# Minibinder design against a Brassicaceae NYN domain-containing protein

The target is an NYN domain-containing protein from Brassicaceae.

Target sequence: MWQEEYLAAATPEYATAQIAVWWDIEGCQIPEGYDARWVRPSIEGELRKLGYFGPVSITAYGDHKQTSDDHLRGLSSTGVALSHTIPEVIYKRMNSDMRDWRLDNPPPATIMLISDHVEFLFAKGLVHVQQGDKYNLFLAYSFRPYKMSILVTSAEWLWESLLAVSETRRHVLRKCSERSESTGMFYCNVCFCDCQSSGDYRMHLSSDEHKQQEACIISVIRSNDQDKEYWLRKTVEKEQTFEESSSDGSWSSS

Starting 65-residue minibinder: SERKKAKKEFAKVFAKAKKNPEIGKMLYALLFKVEDLVDDYPDKAEEIYAKALKVLKELYDKAKK

Folding the sequences together gives this model.
């Protein structure tokens, strides 16, 4: 029964259980010339092949100031939620949101992570998710993350292979997965606010209030880095002064 | 839960402090500290959020000015 428990894919409770997809769009990008409207149908198609027919939520994290209008509209019109963050904190924001989701959404449920940086997002949490909380775990990446040997997943994809699907199937799946733009498709994970349209989102992300909030984050991060350097410097200075004042090394007898 | 209360209070204070960068910095510093502590000490998450909620209420009072 060991293998059946790890491969509980397509058991009755998982087949209809919700599926939360967490997408690092910076790491696993939409390929050049690819129609963004096909991302959700491609993901759903692969999930259906494995017998997973439950409700799918997809959230794309990235610096959406850099996301094209075509991508914003293509993703949001096909039910991919956008969560704006900045590179300095993207993994921190993703980890926080995924933790909150797990607290509100107990198993049976499936978590699908789309990223090349699994060890930076989840090193400790993924082990607990798999073995303690019994979430089903799927991964997709452009290059297999270097330190994946401690993880047991039910399925993994190369991102480009996942996006490869026939046009006929994409048409059917896209129609079934349609979502409204007014359902929280445009979220600012810097200002913690929803926007009602792609136009409002671009207006918000370009606003002085938003830029100020990004500057606040960067200031806090730089202050924390300066505190680390200050304490490291004080530690070195303390060791150096202690060694100089006790050249024979009172505690540094080595 | 103290987590849900704290998240609501964070959103409230962030909205109030939009034009006050000093309070904004304090909010992000608190947010990141809380998240780091919850990551490191998940068994103490309710206590961490309860302490954060007290700080957030003080920051809200400052942001009203």

All structures and binding outcomes here are computed predictions rather than measurements.

## Trial 1: G24L

Given G24L, the binder will likely bind the target better than the starting design. Gly24, on the binder's second helix, only grazes the target's Cys216, whereas leucine rests against both Cys216 and Gln213. The added side chain probably fills vacant space beside this target helix, and the binder's Tyr28 also gains a hydrogen bond to Gln213. This variant becomes the current lead.

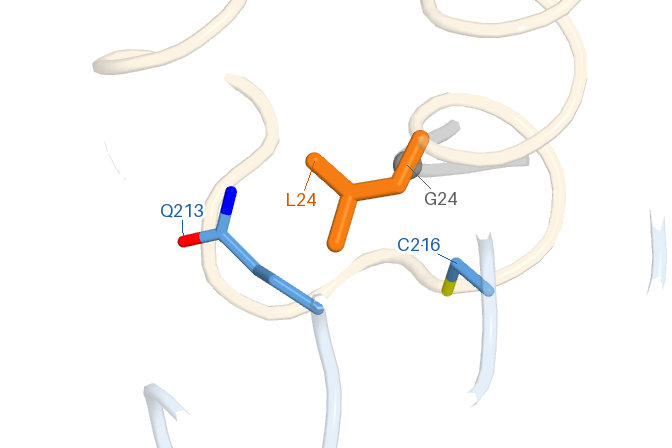
G24L beside target Gln213 and Cys216, with the old residue gray, the new one orange and the target's residues blue. Only one of the repeated predictions is pictured each time, with dashes for its possible hydrogen bonds; the text counts only contacts that most of the models share.

## Trial 2: K7N + P21V + K25H + D36E

For this variant, predicted affinity falls relative to the current lead. Asn7 and Glu36 give up salt bridges to the target's Asp100 and Lys92. Val21 only brushes target Gln212, and His25 loses Cys216. The binder shifts, pulling Leu24 off its partners too, so the cost cannot be assigned to one replacement.

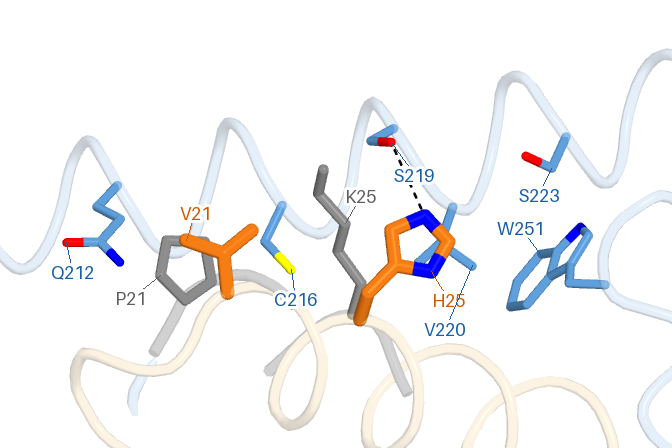
K25H and P21V near target Gln212, Cys216, Ser219 and Val220.

## Trial 3: R3I

With R3I, the complex is expected to form about as readily. Isoleucine, on the binder's first helix, keeps the contact with target Leu103 but cannot reproduce arginine's salt bridges to Asp100 and Asp104. Those charge pairs appear dispensable here. The current lead stays.

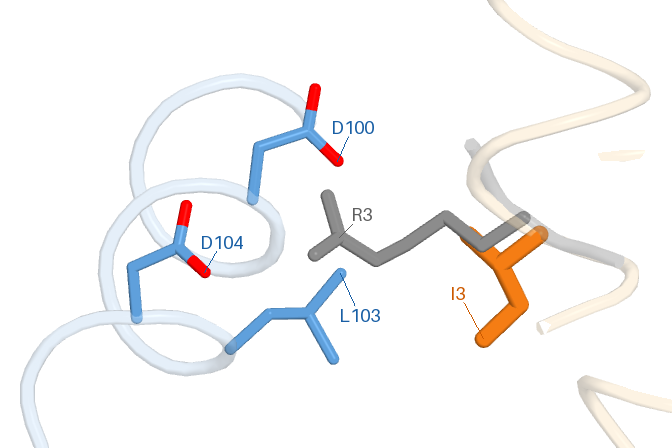
R3I with target Asp100, Leu103 and Asp104.

## Trial 4: F14M + K25L + L31Q + D40Y

These replacements greatly weaken predicted binding. Met14 and Gln31 still meet the target's Phe192, though one is no longer aromatic and the other is now polar, which may suit that ring less well. Leu25 keeps target Cys216 but leaves Ser219 and Val220, and Tyr40 forfeits the salt bridge to Lys124.

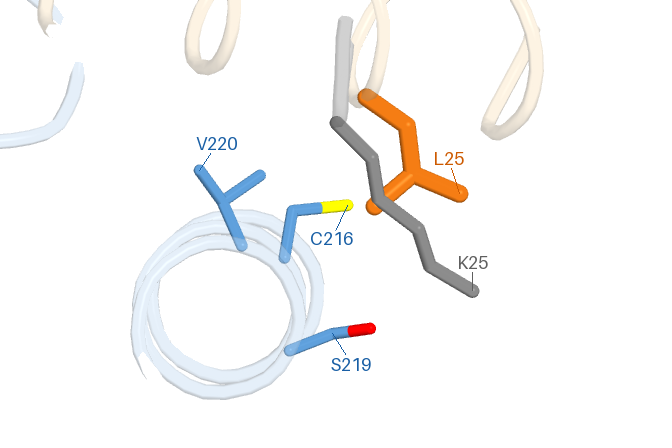
K25L with target Cys216, Ser219 and Val220.

## Trial 5: K18Y + L31G + D36E + Y49H

For modelled binding, this combination is strongly detrimental. Tyr18 stays against the target's Glu209 without lysine's salt bridge, Glu36 loses Lys92, and His49 drops a faint contact with Asp100. Gly31 has no side chain to cover target Phe192, and glycine may also loosen the helix. The binder settles differently, with Leu24 and Tyr28 losing their packing against Gln213.

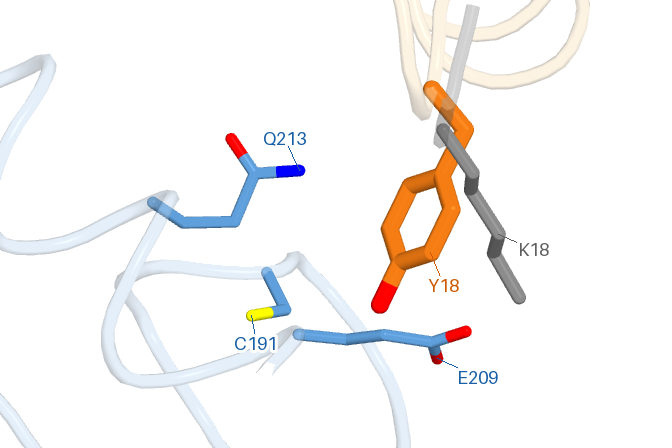
K18Y near target Cys191, Glu209 and Gln213.

## Trial 6: F14Q + K18Q + K25E + L31T

Given these replacements, the binder will likely bind far worse. Gln14 gains hydrogen bonds to the target's Gln213 and Val190 backbone, and Glu25 gains one to Ser219. However, Gln18 loses the Glu209 salt bridge, and positions 14 and 31 both leave target Phe192. The binder's Phe10 now reaches that ring, but the new contacts apparently cannot make up for the losses.

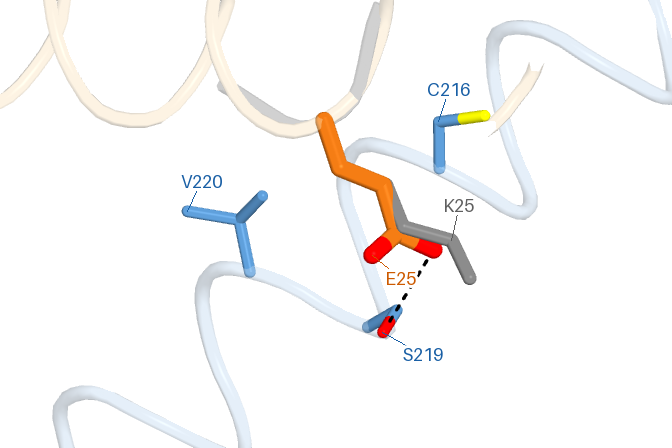
K25E with target Cys216, Ser219 and Val220.

## Trial 7: F14V + Y28I + E35W + D39L

Here predicted affinity falls sharply against the current lead. Val14 still touches the target's Phe192, but Ile28 loses both that ring and tyrosine's hydrogen bonds to Val190 and Gln213. Trp35 and Leu39 remove salt bridges to target Arg93 and Arg99, and the binder moves. Greasy side chains are plausibly poor substitutes for acids along this positively charged stretch.

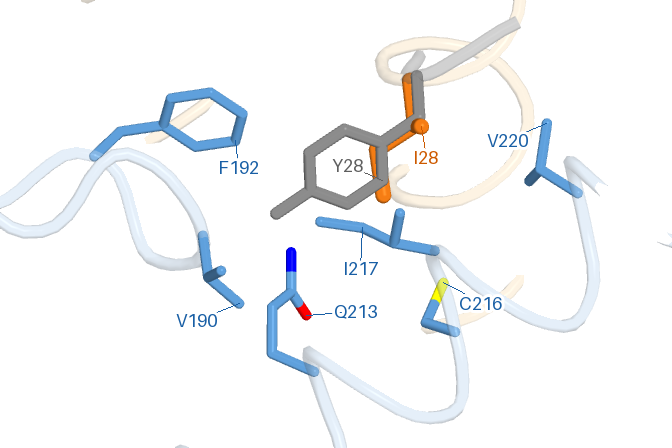
Y28I among target Val190, Phe192, Gln213, Cys216, Ile217 and Val220.

## Trial 8: A29V

With A29V, the complex should form about as readily, by prediction. On the binder's second helix, valine firms up alanine's light contact with target Val220 and reaches Lys228. The third helix also picks up contacts, while Lys18 loses its salt bridge to target Glu209. The extra contact brings no clear benefit, and alanine stays.

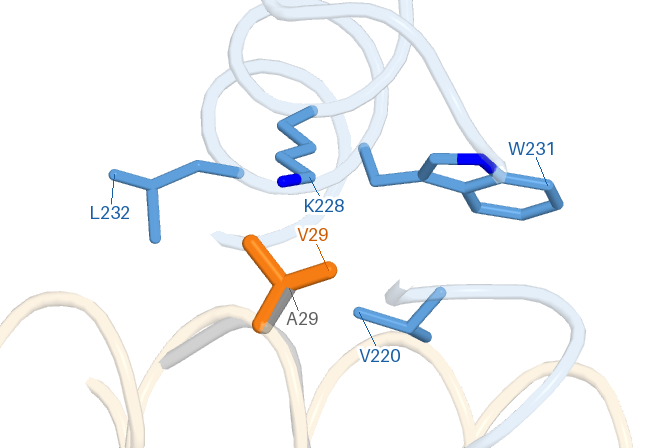
A29V near target Val220, Lys228, Trp231 and Leu232, with the old binder overlaid on the new pose.

## Trial 9: E9Q + F14H + K25I + Y28F

These replacements strengthen predicted binding. His14 keeps a ring against the target's Phe192, adds Cys191 and hydrogen-bonds to Gln213. Ile25 offers a fully nonpolar side chain to target Cys216 and Val220. Phe28 sheds tyrosine's hydrogen bonds yet retains its packing against Phe192, Gln213, Cys216 and Ile217. Position 9 remains away from the target.

The binder repositions, bringing Phe10 against target Phe192 and breaking Lys18's salt bridge. A better fit to this largely nonpolar patch may explain the gain, though no replacement is isolated. All four join G24L in the current lead.

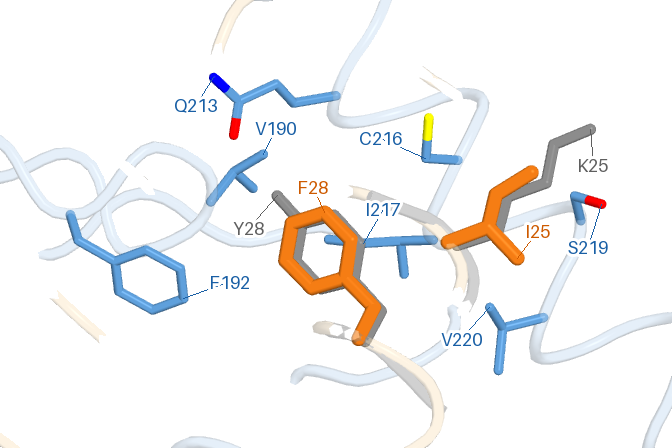
Y28F and K25I near target Phe192, Gln213, Cys216, Ile217 and Val220.

## Trial 10: A29S + K33A + E35K + A52S

As far as predicted binding goes, this set is very detrimental. Ser29 keeps the target's Val220, Ala33 meets Trp231, and Ser52 stays clear of the interface. Lys35 loses the salt bridge to target Arg93 and the hydrogen bond to Ser96. Placing a positive charge near that arginine is a plausible cause, although the binder also shifts and both Phe28 and Phe32 lose some packing.

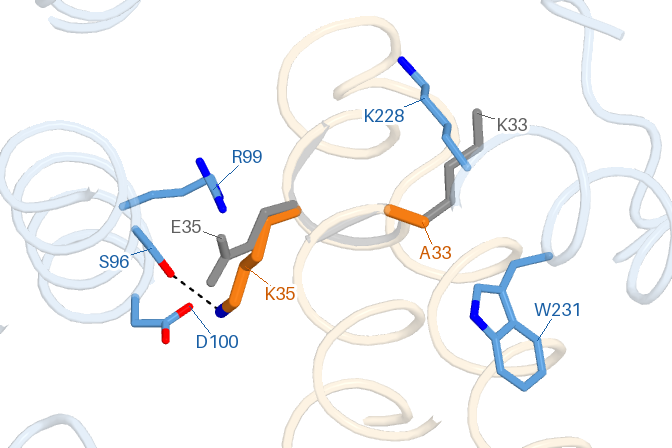
E35K and K33A near target Ser96, Arg99, Asp100, Lys228 and Trp231, with the old binder overlaid on the new pose.

## Trial 11: F28E

Given F28E, the binder will likely bind much worse. Glutamate leaves the target's Phe192, Gln213 and Cys216 and pairs with Arg93, which loses its salt bridge to the binder's Glu35. The arginine thus merely changes partners, while a charge replaces a ring beside nonpolar Ile217. This site appears to need hydrophobic bulk.

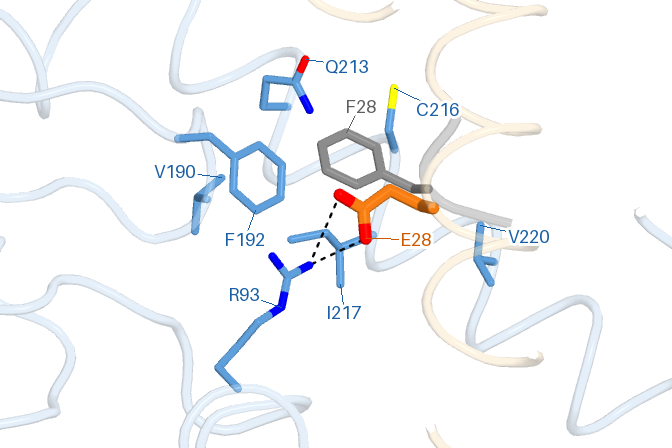
F28E near target Arg93, Phe192, Gln213, Cys216 and Ile217.

## Trial 12: K4Q + K19Q + F32L + Y41F

For this variant, computed affinity drops below the current lead's. Positions 4 and 19 only skim the target before and after, and position 41 does not engage it. The main contact change is at 32: phenylalanine spans target Val89, Lys92, Ile217, Val220 and Ile221, whereas leucine retains only Val89. The smaller side chain probably underfills this site, though it is not tested alone.

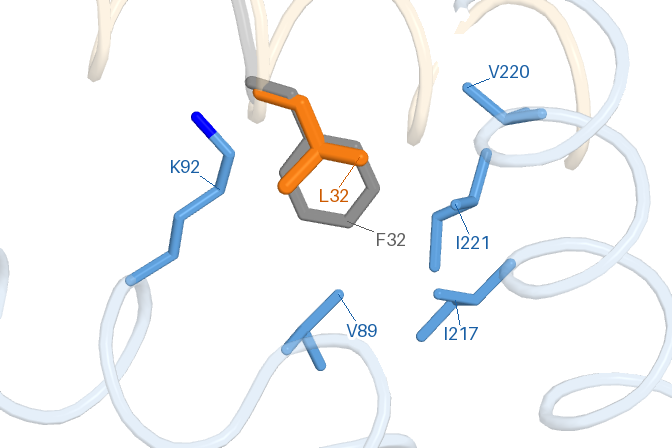
F32L among target Val89, Lys92, Ile217, Val220 and Ile221.

## Trial 13: F28M

With F28M, the complex is predicted to form less readily. Methionine holds the target's Phe192 and Ile217 but lets go of Gln213 and Cys216, and the binder's Leu24 also leaves Gln213 as the helix moves. The penalty is milder than glutamate's, suggesting that nonpolar character helps but a broad ring fits better.

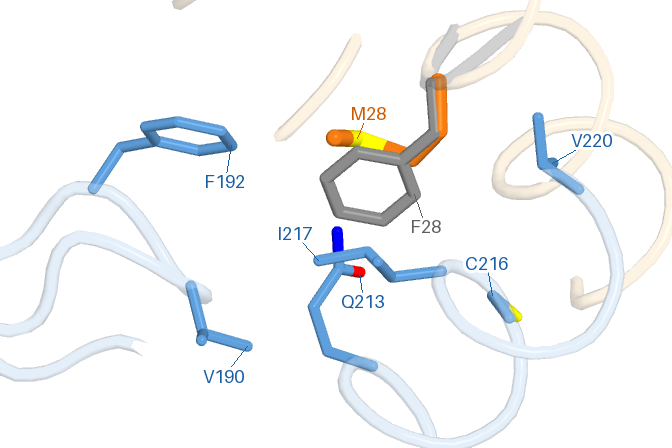
F28M near target Phe192, Gln213, Cys216 and Ile217.

## Trial 14: R3W + H14Y + L30M + E35Q

This combination weakens modelled binding severely. Trp3 trades salt bridges for packing and a hydrogen bond to the target's Asp100. Tyr14 hydrogen-bonds to the Cys191 backbone instead of Gln213, and Met30 stays out of contact. Gln35 retains target Ser96 but loses the Arg93 salt bridge. That loss may contribute, as may a repositioning that costs the binder's Leu24, Phe28 and Ala29 some packing.

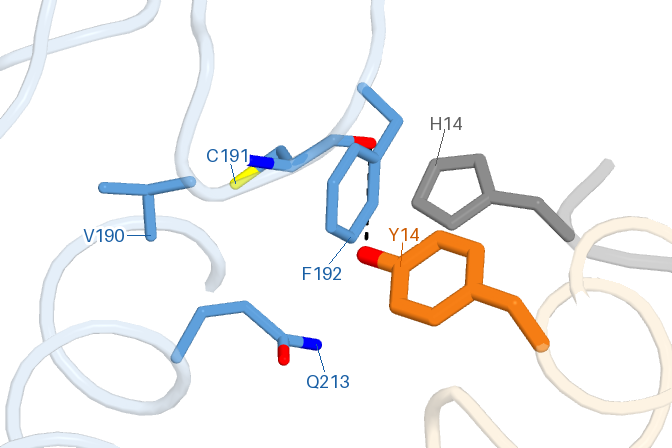
H14Y with target Val190, Cys191, Phe192 and Gln213.

## Trial 15: I25F + K33T + E35D + D40E

For predicted binding, these replacements are roughly neutral. Phe25 keeps the target's Val220 and exchanges Cys216 for Ser219, Thr33 reaches Leu232, and Glu40 loses Lys124. Despite a change in the binder's placement, Asp35 preserves both the salt bridge to target Arg93 and the hydrogen bond to Ser96. This suggests that charge matters more than length at 35. The current lead is unchanged.

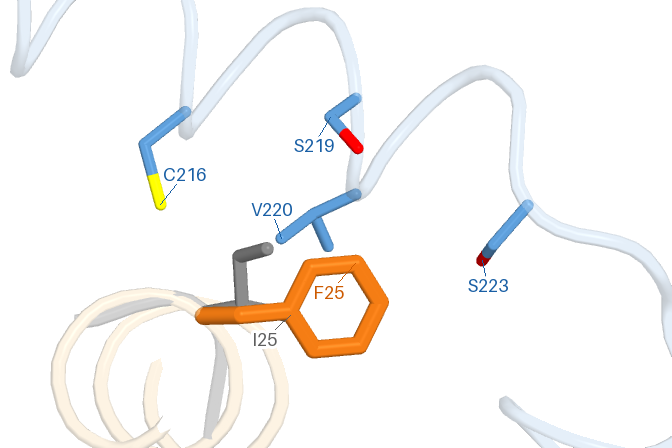
I25F near target Cys216, Ser219, Val220 and Ser223, with the old binder overlaid on the new pose.

## Trial 16: K51Q

Given K51Q, the binder will likely bind no differently. Neither lysine nor glutamine at this third-helix position makes lasting contact with the target, so removing the charge has little to disturb. Lysine is kept.

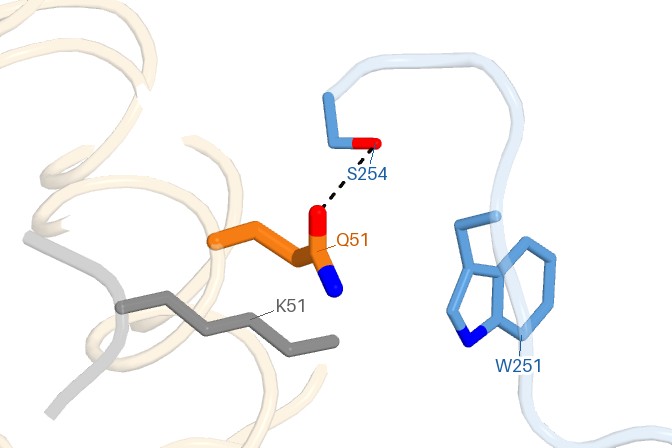
K51Q with target Trp251 and Ser254.

## Trial 17: H14V

For the H14V variant, predicted affinity falls. Valine still touches the target's Cys191 and Phe192 but cannot hydrogen-bond to Gln213. The binder moves, regaining Lys18's salt bridge to target Glu209 while Phe28 loses Gln213 and Ala29 loses Val220. Histidine's ring and polar nitrogens probably help seat the binder in a way valine cannot.

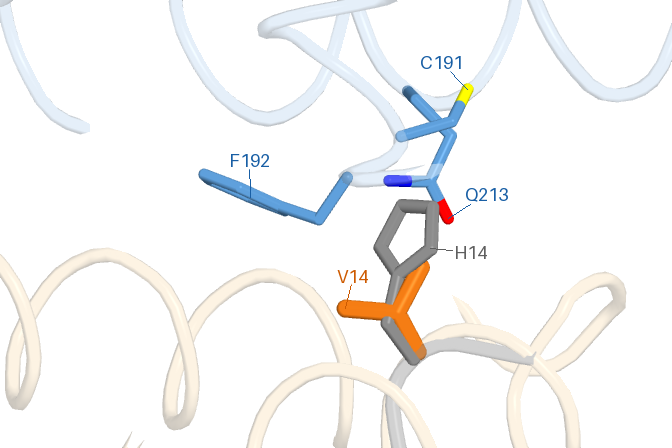
H14V near target Cys191, Phe192 and Gln213, with the old binder overlaid on the new pose.

## Trial 18: P42E

With P42E, the complex is expected to form about as readily. Proline, in a binder loop, lightly touches the target's His128. Glutamate lies against it and forms salt bridges with Arg99 and Arg102 as the binder adjusts. The contacts do not explain why this brings no gain, and proline stays.

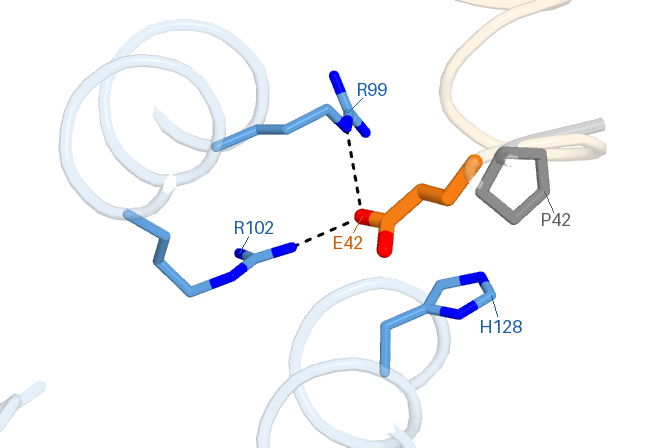
P42E with target Arg99, Arg102 and His128.

## Final design

The best design comes from trial 9 and carries E9Q + F14H + G24L + K25I + Y28F. It is predicted to bind better than the start, with a confidently modelled interface.

Final sequence: SERKKAKKQFAKVHAKAKKNPEILIMLFALLFKVEDLVDDYPDKAEEIYAKALKVLKELYDKAKK

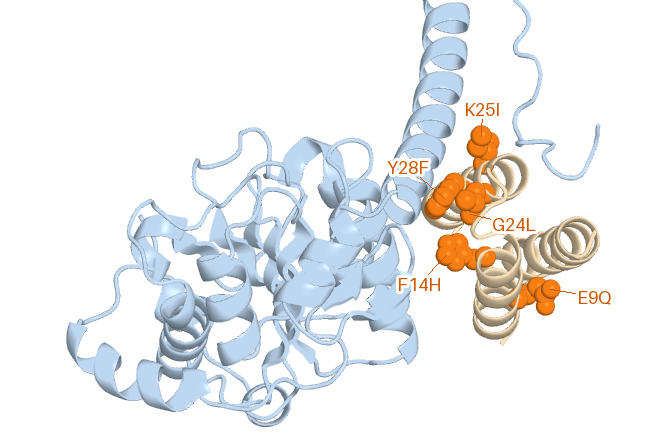
The final complex, with the target pale blue, the binder pale orange and side chains that differ from the start as orange spheres.

## What this target wants from a binder

The predictions favor a hydrophobic face on the binder's second helix, set against the target's Phe192, Cys216, Ile217 and Val220. Phenylalanine at 28 is preferred to methionine or glutamate, and leucine at 24 to glycine. Phe32 appears to need its full size, while 25 accommodates isoleucine or phenylalanine. On the first helix, histidine at 14 is favored over valine, probably because it combines packing against target Phe192 with a hydrogen bond to Gln213.

The predictions also favor an acid at binder position 35, facing target Arg93 and Ser96. Binder Asp36 and Asp39, paired with target Lys92 and Arg99, seem worth keeping, as does Leu31, although all this evidence comes from combined replacements.

The changes to avoid are a charge at 28, a smaller side chain at 28 or 32, and loss of the negative charge at 35. Removing salt bridges at 3, adding them at 42, or enlarging 29 to valine makes little predicted difference.